Nanobody recognition of a helical face on a Bacillus cereus protein

An aspartate lies midway along a helical binding site on the Group-specific protein of Bacillus cereus, a few turns from a patch of leucines and isoleucines. The binder considered here is a nanobody. All structures and binding outcomes below come from computation, and none from experiment.

Target sequence: MNKSLSDSSNQLLQEIDRKMSIIESMLILRYISGYVPIEEAYEVHQMLLEVFQLLLMLQHESKMASLAKGLSLQLQTIQEAYTRIIR

Starting nanobody: QVQLVESGGGVVQAGGSLRLSCAASGSAFIIVRAAWYRQAPGNVRRLVAAIFLLGGFINYEDSVRGRFTISRDNAENTVSLQMNSLKPEDTAIYYCNVRYVDVEEKKPYESWGQGTQVTVSS

Here is the predicted structure of the unmutated complex.
Amino acid sequence: MNKSLSDSSNQLLQEIDRKMSIIESMLILRYISGYVPIEEAYEVHQMLLEVFQLLLMLQHESKMASLAKGLSLQLQTIQEAYTRIIR
Amino acid sequence: QVQLVESGGGVVQAGGSLRLSCAASGSAFIIVRAAWYRQAPGNVRRLVAAIFLLGGFINYEDSVRGRFTISRDNAENTVSLQMNSLKPEDTAIYYCNVRYVDVEEKKPYESWGQGTQVTVSS
Repeated sequence: MNKSLSDSSNQLLQEIDRKMSIIESMLILRYISGYVPIEEAYEVHQMLLEVFQLLLMLQHESKMASLAKGLSLQLQTIQEAYTRIIR
Repeated sequence: QVQLVESGGGVVQAGGSLRLSCAASGSAFIIVRAAWYRQAPGNVRRLVAAIFLLGGFINYEDSVRGRFTISRDNAENTVSLQMNSLKPEDTAIYYCNVRYVDVEEKKPYESWGQGTQVTVSS
């Protein structure tokens, strides 16, 4: 019946997870370097917006709402950490 | 490249426990995210649990929440999955997955383990 919805939710989750990992990787690299290139800061900001949009889509999947909430809190934590490094 | 060595799989009765371990080795790397995935016959590989370095968040698939615990030891570069109250439905090949940063290349990478079988008999 809704086999495709389960697969779609899994694909959304995988994409969100991958983008969050990239963002966190860039944060770690810049923490080590002590410097964030301006071009990279814009790229990270764009990725954060994309992840927020994907999380909104995941939240509309009723069985995924709890997981999406947890990921949103993690993303907020990452965003706050990145803001402190840039400054 | 980071190499992953998995251990701890096996056969266990329903209600039992197993602990999976994944040791990461390589030159000058920082683990950003570690995860366990599982794949049952005829199904796609699915996320079981993930733990991220920053933020300290841990995420679990709903069916394992409260029964499984993912942990990491940054000093030993190991990732573990404690599996309690095992059910026949947990039978699958479990894969360790690590996303890391190579400190010299300053680039992100991903490695997969070769998988370890977990079989839960009723």

Residues are numbered sequentially along each chain, not by an antibody scheme. The aspartate is target D17, and the nanobody initially forms salt bridges to it through R33 and R99. Each candidate carries one substitution in the nanobody and is compared with the parent sequence, the best design up to that point.

F52L, in CDR2, is predicted to impair binding. The phenylalanine lies against target D17, M20, S21, E24 and Q74, whereas the leucine candidate yields no reliable pose. The smaller side chain may be unable to replace the broad ring.

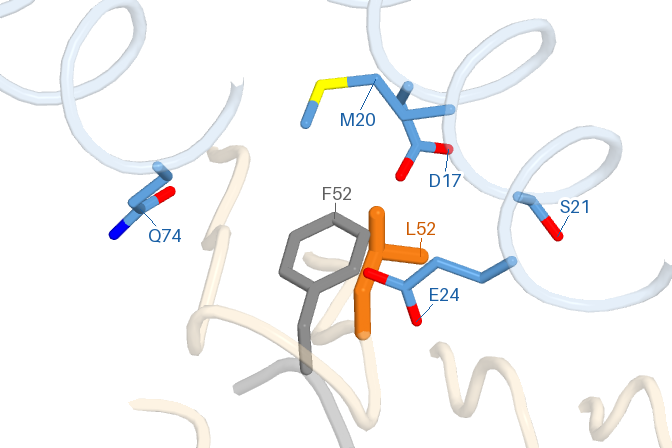
F52L beside target D17, M20, S21, E24 and Q74, with the old side chain gray, the new one orange and target residues blue. Throughout, dashed lines are the polar contacts of just the one model drawn; a bond that most other predictions lack is treated as absent in the text.

V32L, in CDR1, leaves predicted binding about the same. Valine touches target E24, S25 and I28, and leucine keeps only S25 and I28. Contacts gained and lost elsewhere may balance, and valine stays.

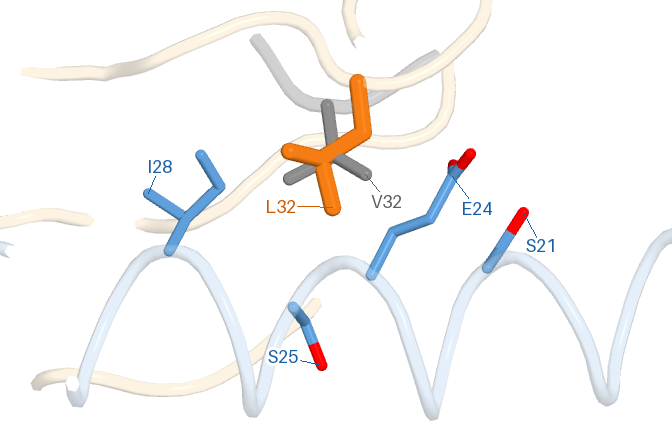
V32L with target S21, E24, S25 and I28.

G55P is disfavored by the calculation. This CDR2 glycine only grazes target T77, and with proline the complex cannot be modelled with confidence. Proline restricts the backbone and may prevent a loop shape that glycine allows.

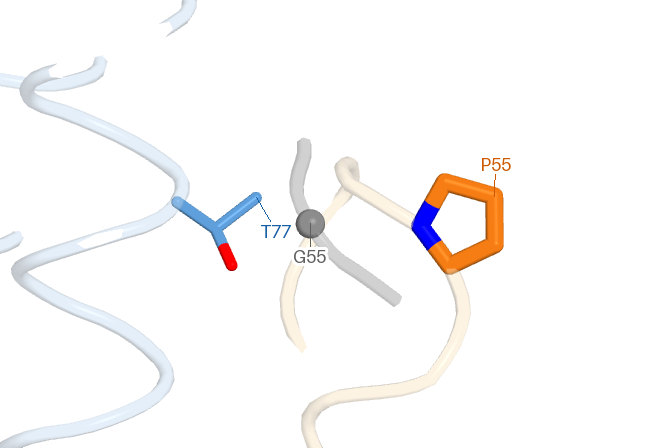
G55P near target T77, with the candidate laid onto the parent's pose.

R33D, in CDR1, gives a predicted loss. The arginine pairs with target D17, while the aspartate candidate finds no dependable binding arrangement. Repulsion between neighboring carboxylates is a plausible cause.

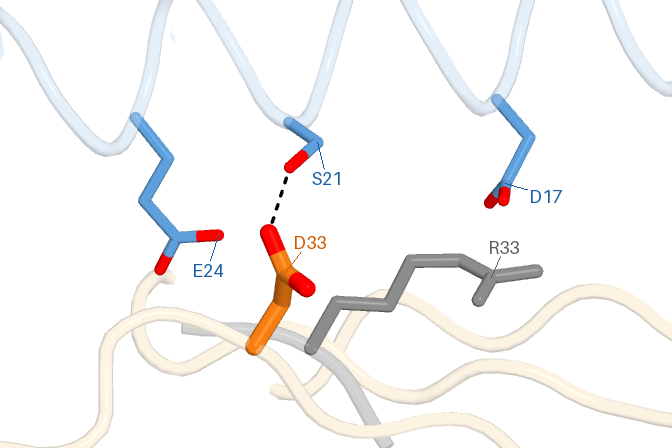
R33D with target D17, S21 and E24.

L54I, in CDR2, brings a large predicted gain. Leucine contacts target E24 and L27, with a backbone hydrogen bond to E24. Isoleucine lacks that bond but keeps both neighbors and adds target I28, so its branching probably fits the hydrophobic patch better. Nanobody L47 also gains contacts with target L13 and Q14. This candidate becomes the parent sequence.

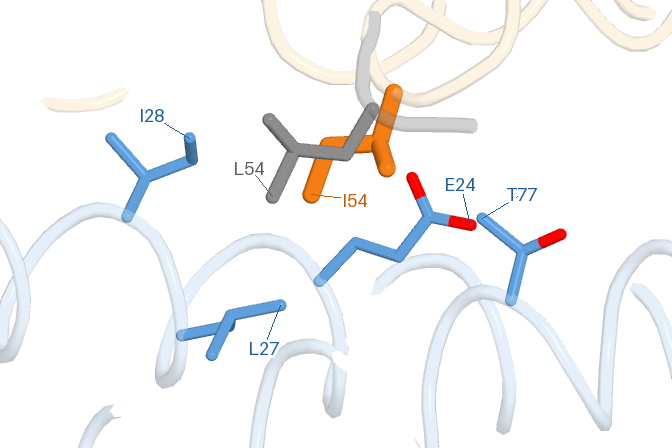
L54I with target E24, L27, I28 and T77.

The neighboring L53I is expected to be a much weaker binder. Leucine just brushes target I28, and isoleucine just brushes target E24. Nanobody L47 loses its hold on target Q14, but the contacts do not readily explain so large an effect.

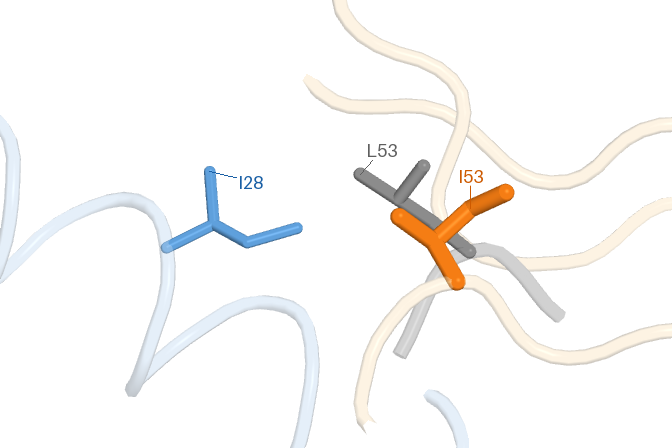
L53I near target I28.

F57H, also in CDR2, is predicted to improve binding. Both rings rest against target L73, Q74 and T77, but histidine also forms a hydrogen bond to T77. A polar ring appears to suit this partly polar surface. The parent sequence now carries both L54I and F57H.

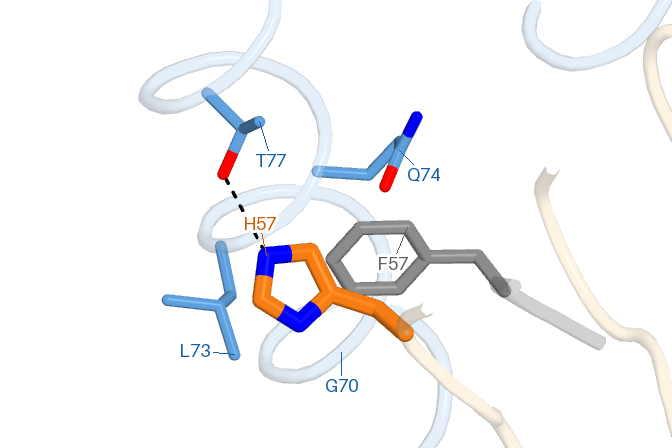
F57H with target G70, L73, Q74 and T77.

R99D, in CDR3, is expected to hurt. Arginine runs along target D17, R18 and S21 and forms a salt bridge with D17. Aspartate makes only a hydrogen bond to S21, which probably cannot repay the lost charge pairing and reach.

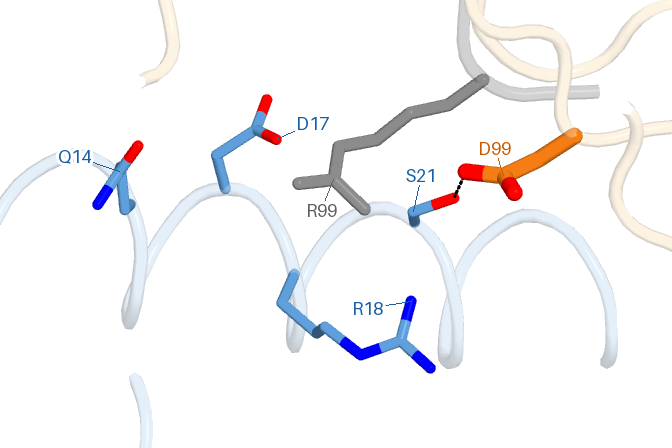
R99D with target Q14, D17, R18 and S21.

For R33L, the calculation gives a large loss. Leucine touches target D17 and S21 but cannot form the arginine's salt bridge, and nanobody N59 and E61 lose contact with target L67. Covering the carboxylate with a nonpolar group is probably a poor exchange for pairing its charge.

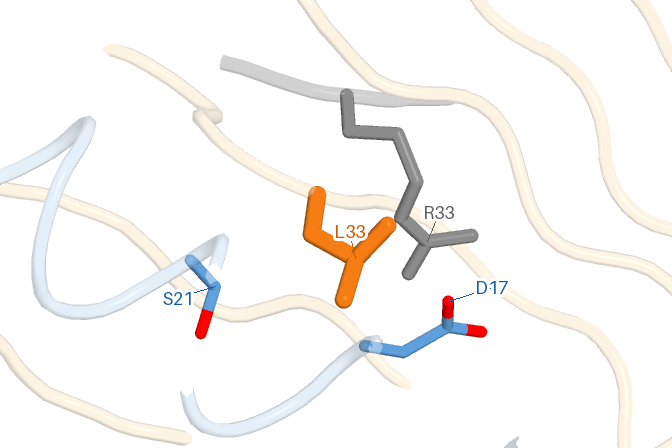
R33L with target D17 and S21.

H57T is expected to bind more weakly than the parent sequence. Threonine touches and hydrogen-bonds to target Q74, but gives up histidine's contacts with target L73 and T77. Polarity alone seems insufficient without the span of a ring.

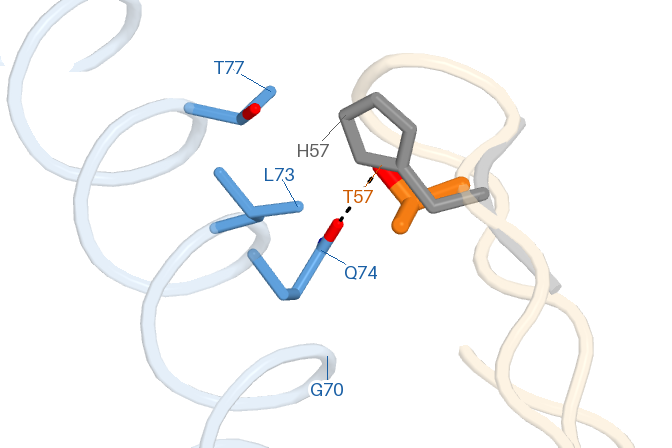
H57T with target G70, L73, Q74 and T77.

I30L, in CDR1, makes no appreciable difference to predicted binding. Isoleucine sits against target I28, while leucine scarcely reaches it. That contact appears to contribute little, and isoleucine is retained.

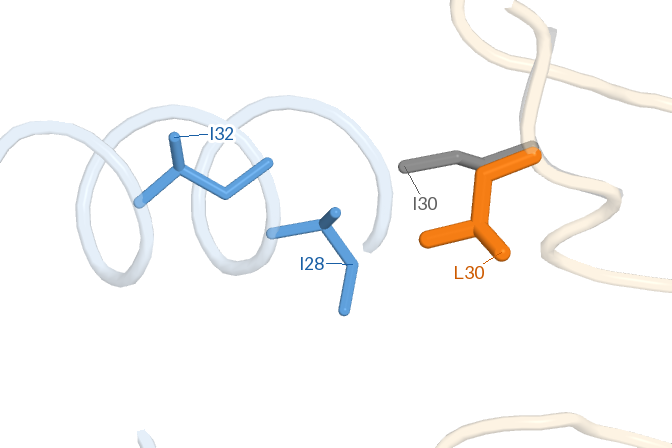
I30L with target I28 and I32.

The calculation disfavors K106L, in CDR3. Lysine and leucine both contact target L29, so the more hydrophobic residue finds no new partner. The cause may be indirect, since nanobody N59 and E61 lose their contacts with target L67, and R99 lies less closely against target D17.

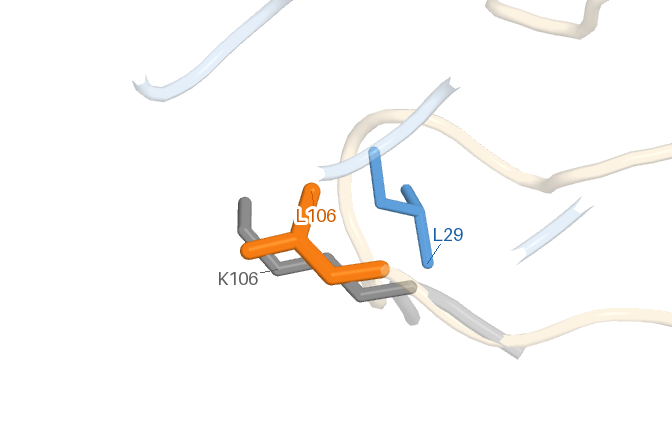
K106L with target L29.

V101I, in the same loop, is predicted to impair binding severely. Isoleucine keeps valine's contact with target L29 and adds target S25. However, backbone hydrogen bonds from nanobody R45 to target N10 and from nanobody I54 to target Q74 disappear, suggesting that the extra bulk shifts the whole binder.

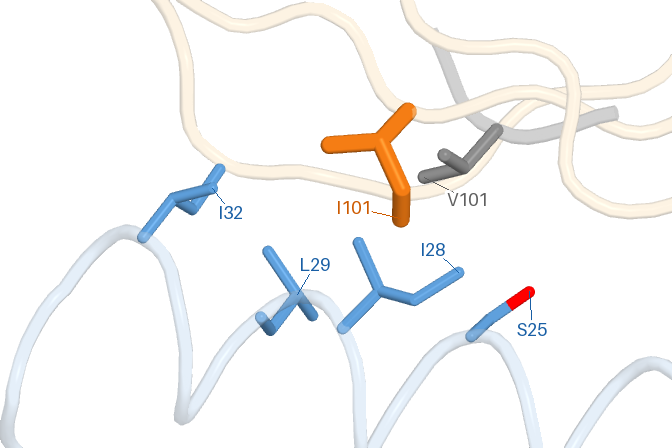
V101I with target S25, I28, L29 and I32.

I54L, which restores the original residue, gives a predicted loss. Both residues make a backbone hydrogen bond to target Q74, but leucine leaves target E24, L27 and I28 for T77, I78 and A81. Nanobody I30 and L53 also lose target I28. Isoleucine thus seems to hold the loop on the hydrophobic patch.

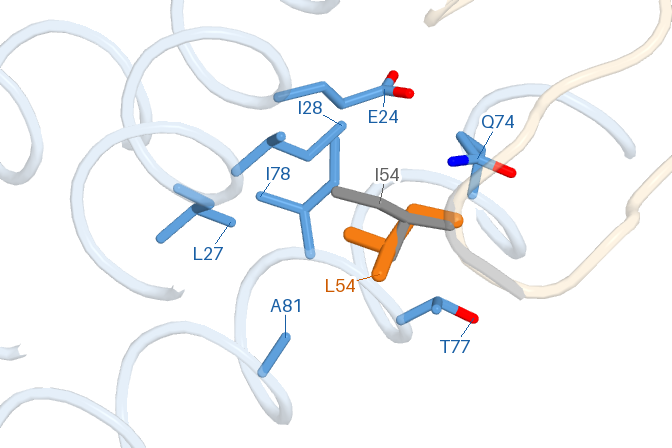
I54L with target E24, L27, I28, Q74, T77, I78 and A81.

R33Y is strongly disfavored by the calculation. Tyrosine hydrogen-bonds to target D17 and touches target S21, but the salt bridge is gone, as are hydrogen bonds from nanobody R45 and N59. Taken with the aspartate and leucine candidates, this points to a need for positive charge.

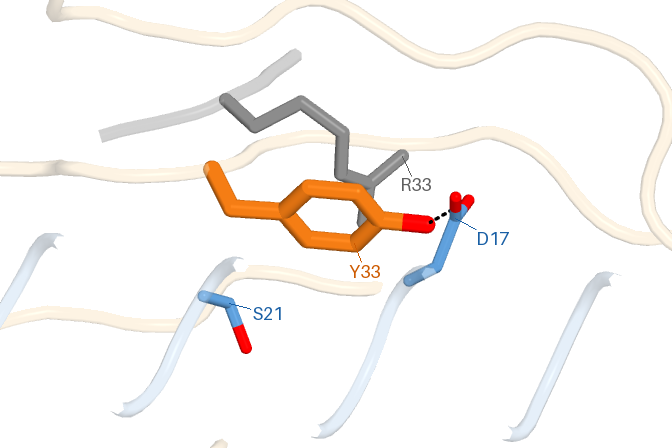
R33Y with target D17 and S21.

With F52Y, predicted binding is essentially unchanged. Tyrosine preserves the phenylalanine's contact with target Q74 and adds a hydrogen bond to target D17, perhaps offset by the cost of removing water from these polar groups. Phenylalanine stays.

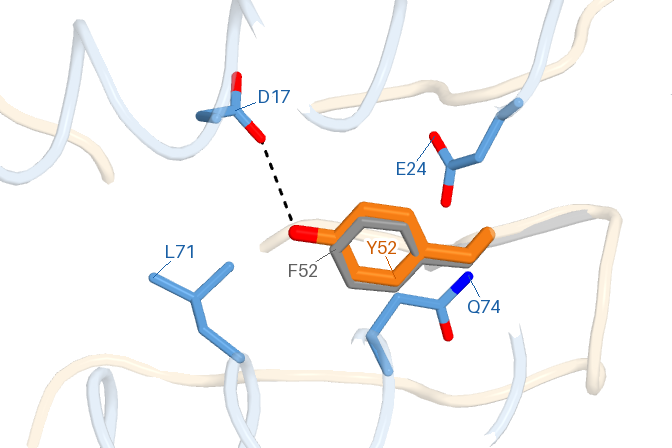
F52Y with target D17, E24, L71 and Q74.

The best design overall carries L54I and F57H. It has a confidently modelled interface and is expected to be a much stronger binder than the starting nanobody.

Final nanobody: QVQLVESGGGVVQAGGSLRLSCAASGSAFIIVRAAWYRQAPGNVRRLVAAIFLIGGHINYEDSVRGRFTISRDNAENTVSLQMNSLKPEDTAIYYCNVRYVDVEEKKPYESWGQGTQVTVSS

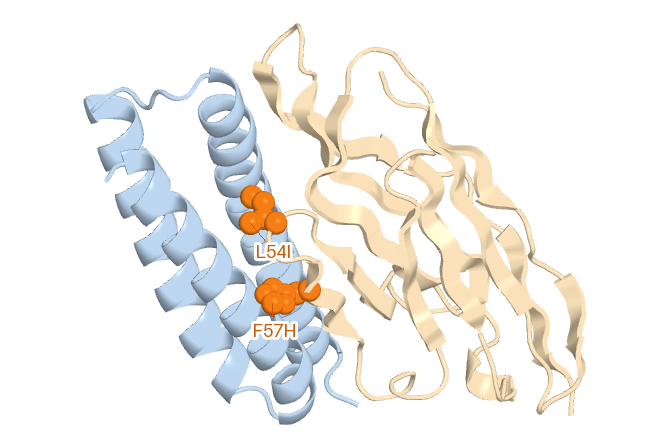
The final complex, with the target pale blue, the nanobody pale orange and the side chains that differ from the start as orange spheres.

Against this target, the predictions favor positive charge facing D17, supplied by arginines at nanobody positions 33 and 99. They favor isoleucine at position 54, against target E24, L27 and I28, and histidine at position 57, where a ring can span target L73, Q74 and T77 while hydrogen-bonding to the threonine. Position 52 does best with an aromatic ring, either phenylalanine or tyrosine, and position 101 with a compact valine beside target L29.

Nanobody positions 30 and 32 tolerate leucine, but conservative substitutions are not safe everywhere. The predictions argue against isoleucine at 53 or 101, leucine at 52, 54 or 106, proline at 55 and threonine at 57. They also argue against replacing an arginine at target D17 with an acidic or neutral residue, even one that offers a hydrogen bond.